# Shaping a minibinder against ribonuclease H

Our target is ribonuclease H from Petrotogaceae, or possibly one domain of it, an enzyme that cleaves the RNA strand of RNA–DNA hybrids.

Here is the target: MQKKYYAVKKGRKTGIFETWEECKDQVYGFPNSEFKSFKSKEDAINYLTGSNSSKKYPARTLISYVDGSYDSTSKIYGSGVVLLENEDNKTYSFAGNNPEYAKSRNVAGEISAAIYAMEYTQTNKYQRLIINHDYIGLEKWAKADWKANKKITIAYKNCYDIFSKLLNIQFVWIKSHSGDYYNELADKLAKKALTEKNFKDLITKYLQ

And here is our starting design, a 66-residue minibinder: QKSLLELLVEYFPEKAEAIRRVFKKHGFKNIKSVKDAADVLDALQKHGVEIKVSDLIRVYFKYANQ

Predicted structure:
Amino acid sequence: MQKKYYAVKKGRKTGIFETWEECKDQVYGFPNSEFKSFKSKEDAINYLTGSNSSKKYPARTLISYVDGSYDSTSKIYGSGVVLLENEDNKTYSFAGNNPEYAKSRNVAGEISAAIYAMEYTQTNKYQRLIINHDYIGLEKWAKADWKANKKITIAYKNCYDIFSKLLNIQFVWIKSHSGDYYNELADKLAKKALTEKNFKDLITKYLQ
Amino acid sequence: QKSLLELLVEYFPEKAEAIRRVFKKHGFKNIKSVKDAADVLDALQKHGVEIKVSDLIRVYFKYANQ
Repeated sequence: MQKKYYAVKKGRKTGIFETWEECKDQVYGFPNSEFKSFKSKEDAINYLTGSNSSKKYPARTLISYVDGSYDSTSKIYGSGVVLLENEDNKTYSFAGNNPEYAKSRNVAGEISAAIYAMEYTQTNKYQRLIINHDYIGLEKWAKADWKANKKITIAYKNCYDIFSKLLNIQFVWIKSHSGDYYNELADKLAKKALTEKNFKDLITKYLQ
Repeated sequence: QKSLLELLVEYFPEKAEAIRRVFKKHGFKNIKSVKDAADVLDALQKHGVEIKVSDLIRVYFKYANQ
């Protein structure tokens, strides 16, 4: 195995690089740089996420990171989604402006991001979805540990009830601001959504 | 007042025979919640009848709001 993955946790640009030259550009001369090389992309991802897991997920597993944002002036909520597929990632940034859902602020964005991940997983024929998140309410409402009595949480619960019959869905809680690379990327995408304003309504279809 | 089966056949006429076969095999009689609709979708998918989740939900709510 000659291929290596260079994970830069602290440097000019962070992320995963497939060559030493790319990694070197980020860390040489950068004070307190932090990086490591790995034979597998999964191990490089784990290094960036703060995970110490060598756990191997089953085939046809989609790993996602979701986050939400809110702008109180415009009453726009934003969603950030990172999807890890094979050796690449895909990123999505989109916003919503429904006044009823905006009352839930950044939670509206986070729920929308989770719905997107569930829809993507089923559409692309995955069997398992990992939802990495930093808001405990995602799992609590999905599993009925918290009562879903607002339109947005009712829609989310309806969505989860359907997709959990078709897919294995696992929630993984990540402490906010813990240095997890993809959680921070999802946060940036959710905030970017507030200015790009690519509007999507993923919520209403799971209501009447 | 149409049954969920009747509405599904109307919404997906090209899949009507396959949908009817699944309903006959499984005997879905008390469709009263999203969870019951999810069981219908699971059965359809397992028998190779591909219906988007969003479309199934729209038909279910049309049925539920009669």

The site on the target is mostly helical. It takes in E119 and Q122, a stretch from A155 to L166, and the end of the chain from I203 to Q208. All the structures and binding effects we discuss are computed; none is measured.

We compare each design with the best so far, the incumbent. At first that is the starting design, which cannot be placed on the target with confidence.

## V53R

For V53R, predicted binding to the target is lower. The mutation puts a long, charged arginine in place of a compact valine in the binder's helix 4. Neither version has a reliable pose, so contacts cannot tell us why. We keep the starting design.

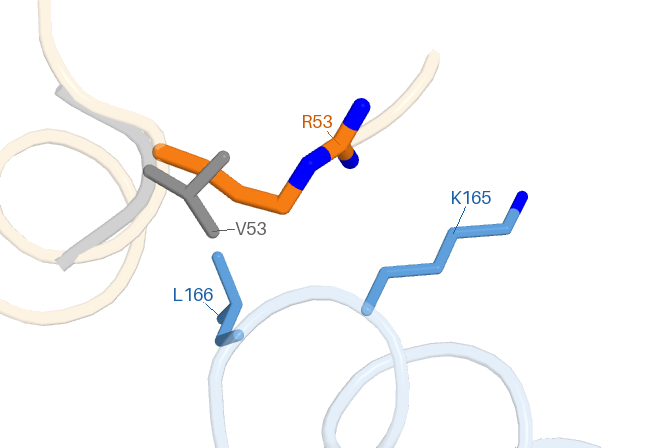
V53R near target K165 and L166, with the old binder laid onto the new pose; the old side chain is gray, the new one orange and target residues blue. In every panel, a dashed line is a polar contact in that particular model; the text follows the consensus of the predictions, so the two can differ.

## V34A

Once V34A is introduced, the modelled interaction with the target weakens. Here a side chain in the binder's helix 3 shrinks to a methyl group. The placement is uncertain before and after, which leaves the result unexplained, and the starting design stays.

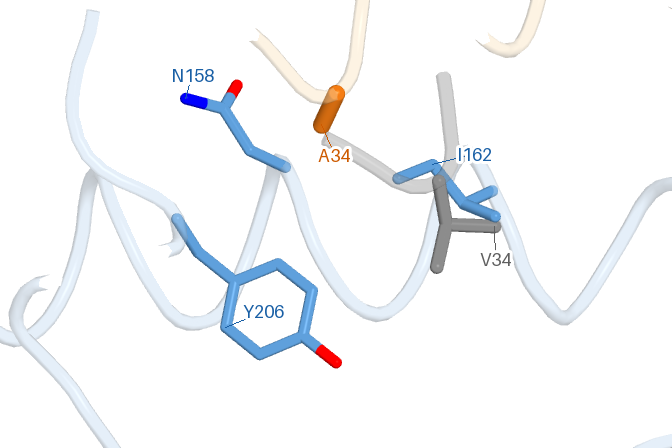
V34A near target N158, I162 and Y206, with the old binder laid onto the new pose.

## D42I

With D42I, the binder is expected to bind the target far more avidly. We now have a credible pose, in which I42, on helix 3, rests against target K165 and L166. Aspartate is costly to strip of water, whereas isoleucine suits a leucine and the hydrocarbon stem of a lysine. That probably explains the gain, although we have no trustworthy contacts for D42 to compare. We carry D42I forward as the incumbent.

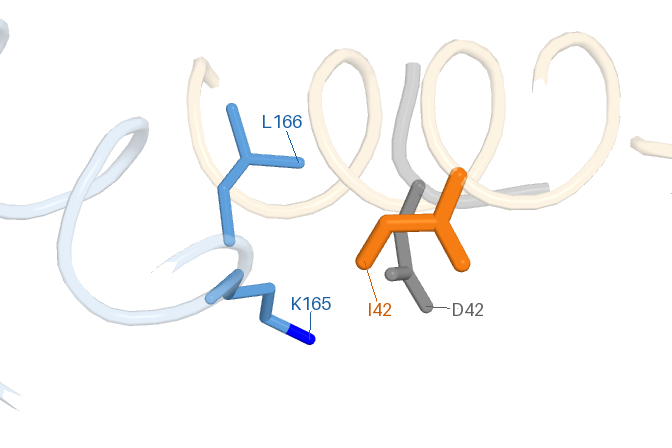
D42I beside target K165 and L166.

## H47N

For H47N, computed binding is much lower. Neither histidine nor asparagine at this helix 3 position keeps up any contact with the target, so the interface offers no explanation. Asparagine is a poor helix former, and the cost may lie within the binder itself. We keep H47.

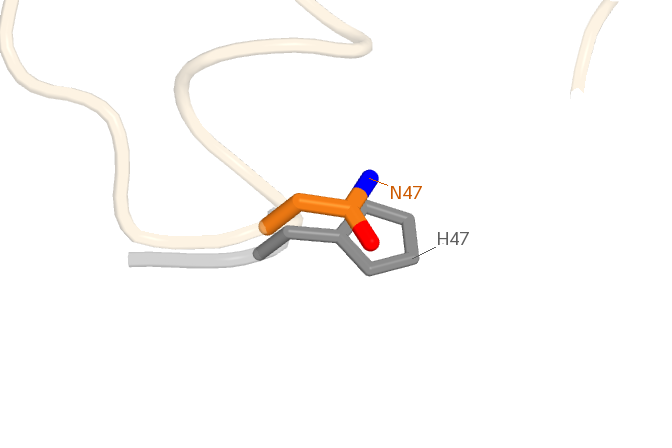
H47N, with no target residue near enough to be drawn.

## Q45R

Once Q45R is introduced, the predicted interaction weakens sharply. The glutamine, also on helix 3, only grazes target Q122 and L166, and arginine does the same. An added charge beside a leucine may be unwelcome, but these contacts do not account for so large a loss. Q45 stays.

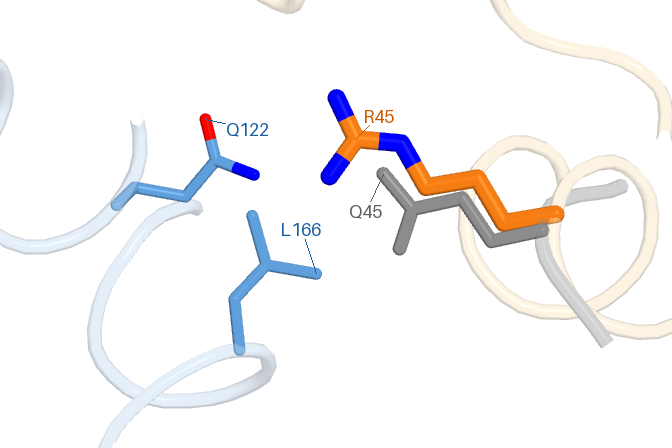
Q45R beside target Q122 and L166.

## K35S

With K35S, we expect the binder to hold the target far less tightly. The lysine on helix 3 lies against target D161 and K165, close to the like charge of target K157. Serine escapes that repulsion and hydrogen bonds to K165, including through the backbone, but gives up the packing. Presumably a long, positive side chain beside acidic D161 is worth more than those bonds. We retain the lysine.

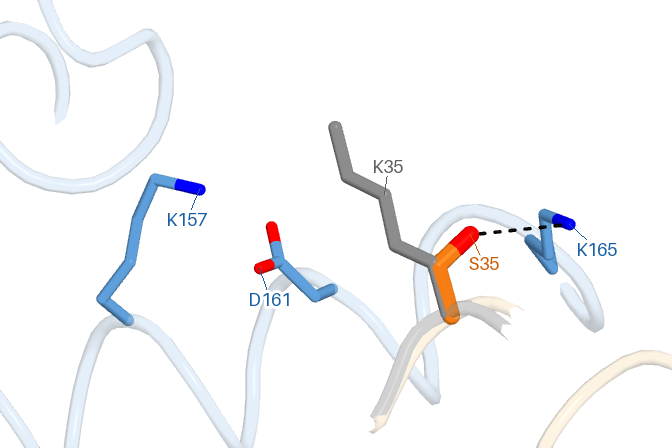
K35S with target K157, D161 and K165.

## D39G

For D39G, modelled binding is far lower. The aspartate on helix 3 leans on target K165 and forms a salt bridge with it; with glycine, the pose becomes uncertain. Glycine both removes the charge pair and tends to loosen a helix, and either could be responsible. The incumbent stands.

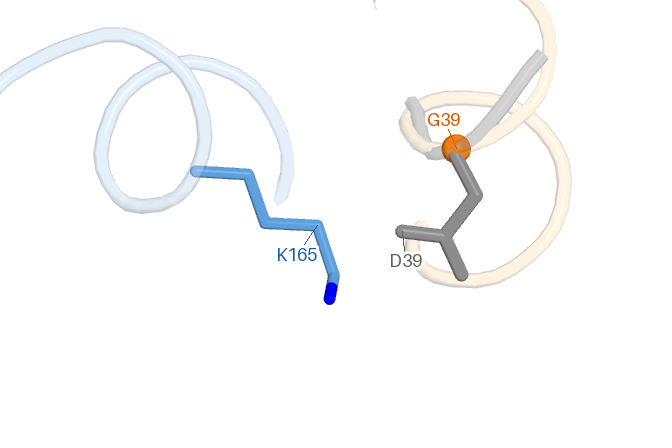
D39G beside target K165.

## F61R

Once F61R is introduced, the computed interaction weakens. The phenylalanine on helix 4 sits against target Y206, L207 and Q208, while arginine instead hydrogen bonds to the backbone of target K205.

The rest of the interface shifts too. Binder I51 and V53 gain backbone hydrogen bonds to target Q122, and binder I57 meets K205. Meanwhile binder V34, A38 and L41 let go of target N158, K165 and L166, respectively. The new contacts apparently fail to repay the lost packing, and we keep F61.

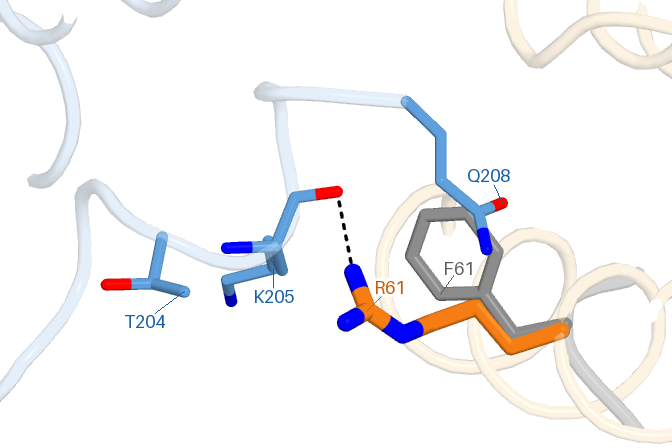
F61R near target T204, K205 and Q208, with the old binder laid onto the new pose.

## V34W

With V34W, the binder is predicted to bind much less avidly. In the incumbent, the valine nestles against target N158 and I162. With tryptophan we lose any dependable placement, plausibly because its double ring is too large to fit so near the target helix. We set this design aside.

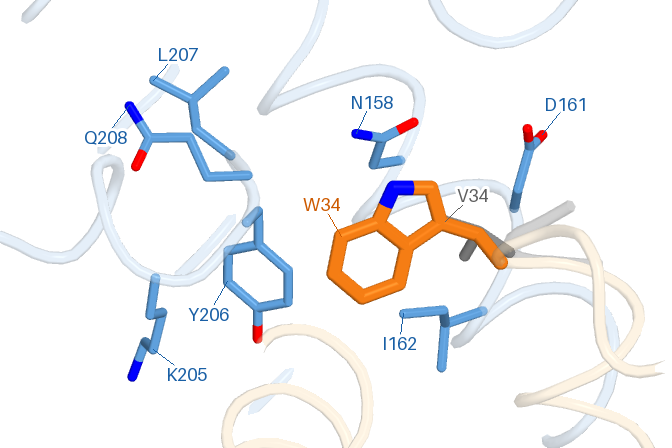
V34W with target N158, D161, I162 and K205 through Q208.

## R58W

For R58W, predicted binding drops a long way. The arginine on helix 4 has no persistent target contact in the incumbent, yet tryptophan leaves the pose in doubt. We cannot point to a lost contact; perhaps the bulky ring interferes with the helix's approach. R58 remains.

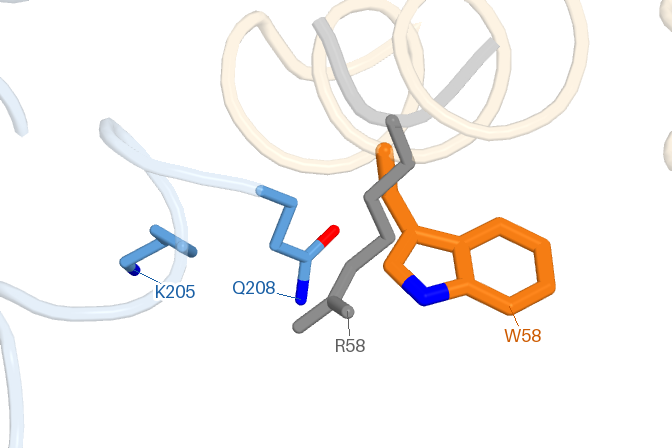
R58W near target K205 and Q208.

## V34A in the presence of D42I

Once V34A is added to the incumbent, the modelled interaction strengthens greatly. Alanine touches target N158 and I162 just as valine does, so the differences lie elsewhere. Binder V53 gains packing against target Q122 and L166, and binder I57 against target F163. Binder K35 is no longer near the like charge of target K157. In exchange, binder L41 parts from target L166, and I42 from target K165.

One reading is that the smaller side chain lets the binder resettle, seating helix 4 more fully. Recall that this same mutation lowers predicted binding in the starting design: its benefit depends on D42I, perhaps because that mutation establishes the pose. V34A/D42I becomes the incumbent.

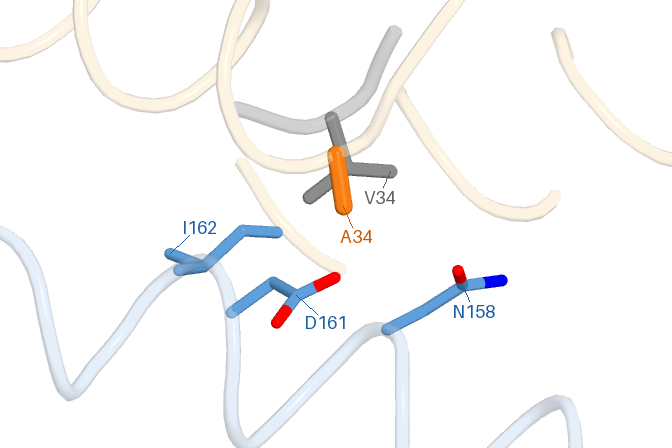
V34A beside target N158, D161 and I162.

## K35H

With K35H, the binder is expected to grip the target far more weakly. The lysine now lies against target D161, and with histidine the pose cannot be trusted. Histidine is shorter and mostly neutral, so, like serine, it probably lacks the reach and charge that suit D161. We stay with K35.

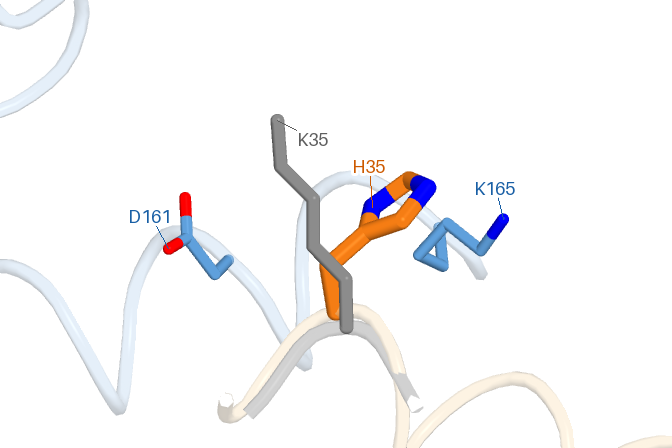
K35H near target D161 and K165, with the variant laid onto the earlier design's pose.

## F61Y

For F61Y, computed binding is much lower. In this incumbent, the phenylalanine is tucked among target A155, C159, Y206 and L207. Tyrosine keeps Y206 and L207, but trades A155 and C159 for target I154. Its hydroxyl may be hard to bury in this largely nonpolar recess, displacing the ring. The incumbent is unchanged.

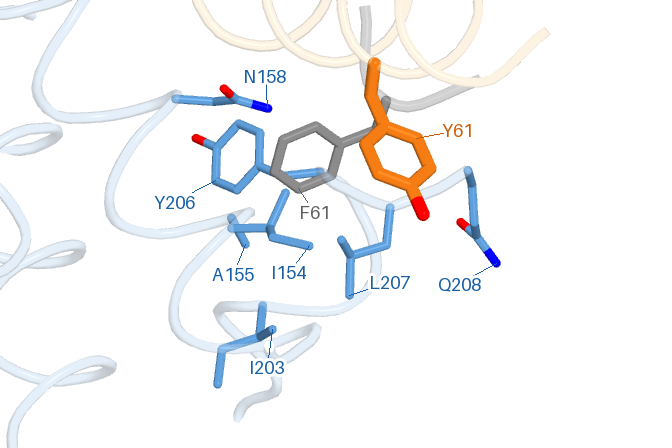
F61Y with target I154, A155, N158, I203, Y206, L207 and Q208.

## F61R in the presence of V34A/D42I

Once F61R enters this background, the predicted interaction weakens severely. The ring that meets target A155, C159, Y206 and L207 is gone, and this time no convincing pose emerges. A charged group is likely a poor match for those neighbours. We keep the phenylalanine.

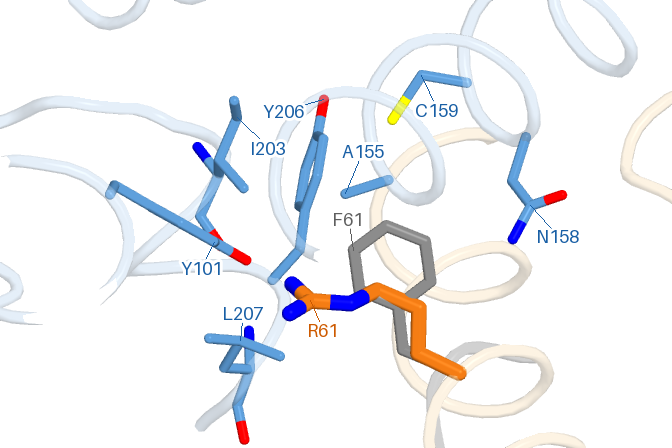
F61R near target A155, C159, Y206 and L207, among others, with the variant laid onto the earlier design's pose.

## V53I

With V53I, the modelled binder binds far less avidly. Valine fits against target Q122, F163 and L166; isoleucine keeps those partners and also reaches target I162. So an extra contact need not help. The space may already be full, with the added carbon wedging the helices apart. V53 stays.

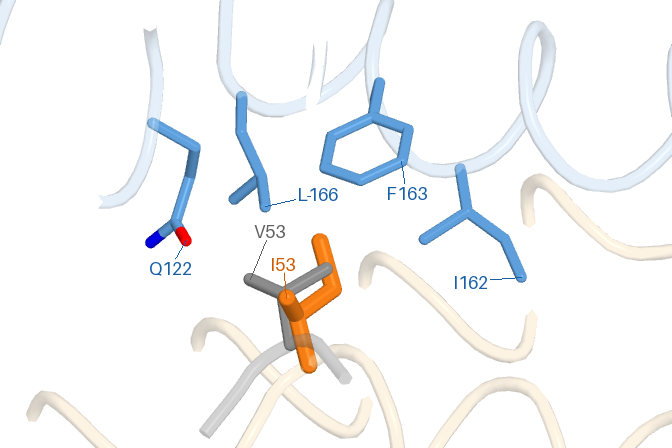
V53I among target Q122, I162, F163 and L166.

## F61M

For F61M, predicted binding is far lower. Methionine holds on to target A155 and Y206 and picks up N158, but loses C159 and L207. Being hydrophobic seems insufficient here: a flexible chain probably cannot fill the space as a flat, rigid ring does. We retain F61.

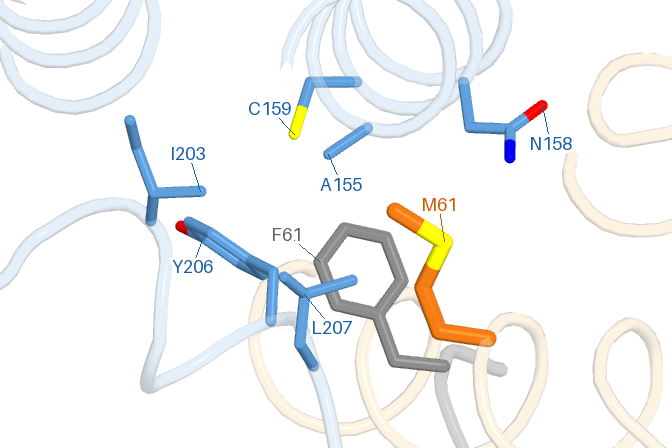
F61M with target A155, N158, C159, I203, Y206 and L207.

## A38F

Once A38F is introduced, the computed interaction weakens greatly. The alanine on helix 3 presses against target I162 and K165, and with phenylalanine the binder has no assured position. The likely reason is that the helices run too close together here to admit a ring. The incumbent stands.

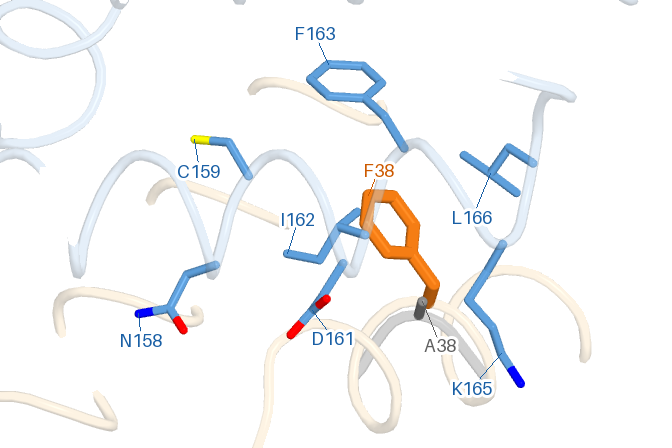
A38F near target N158, C159, D161, I162, F163, K165 and L166, with the variant laid onto the earlier design's pose.

## V34A/D42I and what the target wants

The best design in the series is V34A/D42I, which has a confidently modelled interface and is predicted to bind far better than the start.

Here is its sequence: QKSLLELLVEYFPEKAEAIRRVFKKHGFKNIKSAKDAADVLIALQKHGVEIKVSDLIRVYFKYANQ

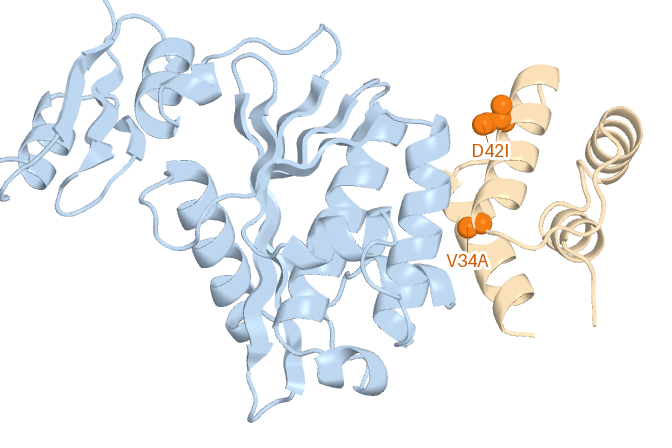
The whole complex, with the target pale blue, the binder pale orange and the V34A/D42I side chains as orange spheres.

So what do the predictions favor? The binder's helices 3 and 4 carry the interface. On helix 3, they favor hydrophobic I42 against target L166 and, with that in place, small alanines at 34 and 38 against target I162. Alongside these come complementary charges: binder K35 by target D161, and binder D39 bridging to target K165.

On helix 4, they favor compact V53 against target Q122, F163 and L166, and the plain aromatic ring of F61 among target A155, C159, Y206 and L207. Binder L56 and I57 add hydrophobic cover around target I162, and binder Y60 meets target N158, though none of these is varied here. Binder R58 ends up against target Y206.

The predictions argue against bulky rings at binder positions 34, 38 and 58, longer side chains at 53, removing the charges at 35 and 39, and tyrosine, methionine or arginine at 61. They also favor leaving Q45 and H47 alone, although neither has much contact with the target.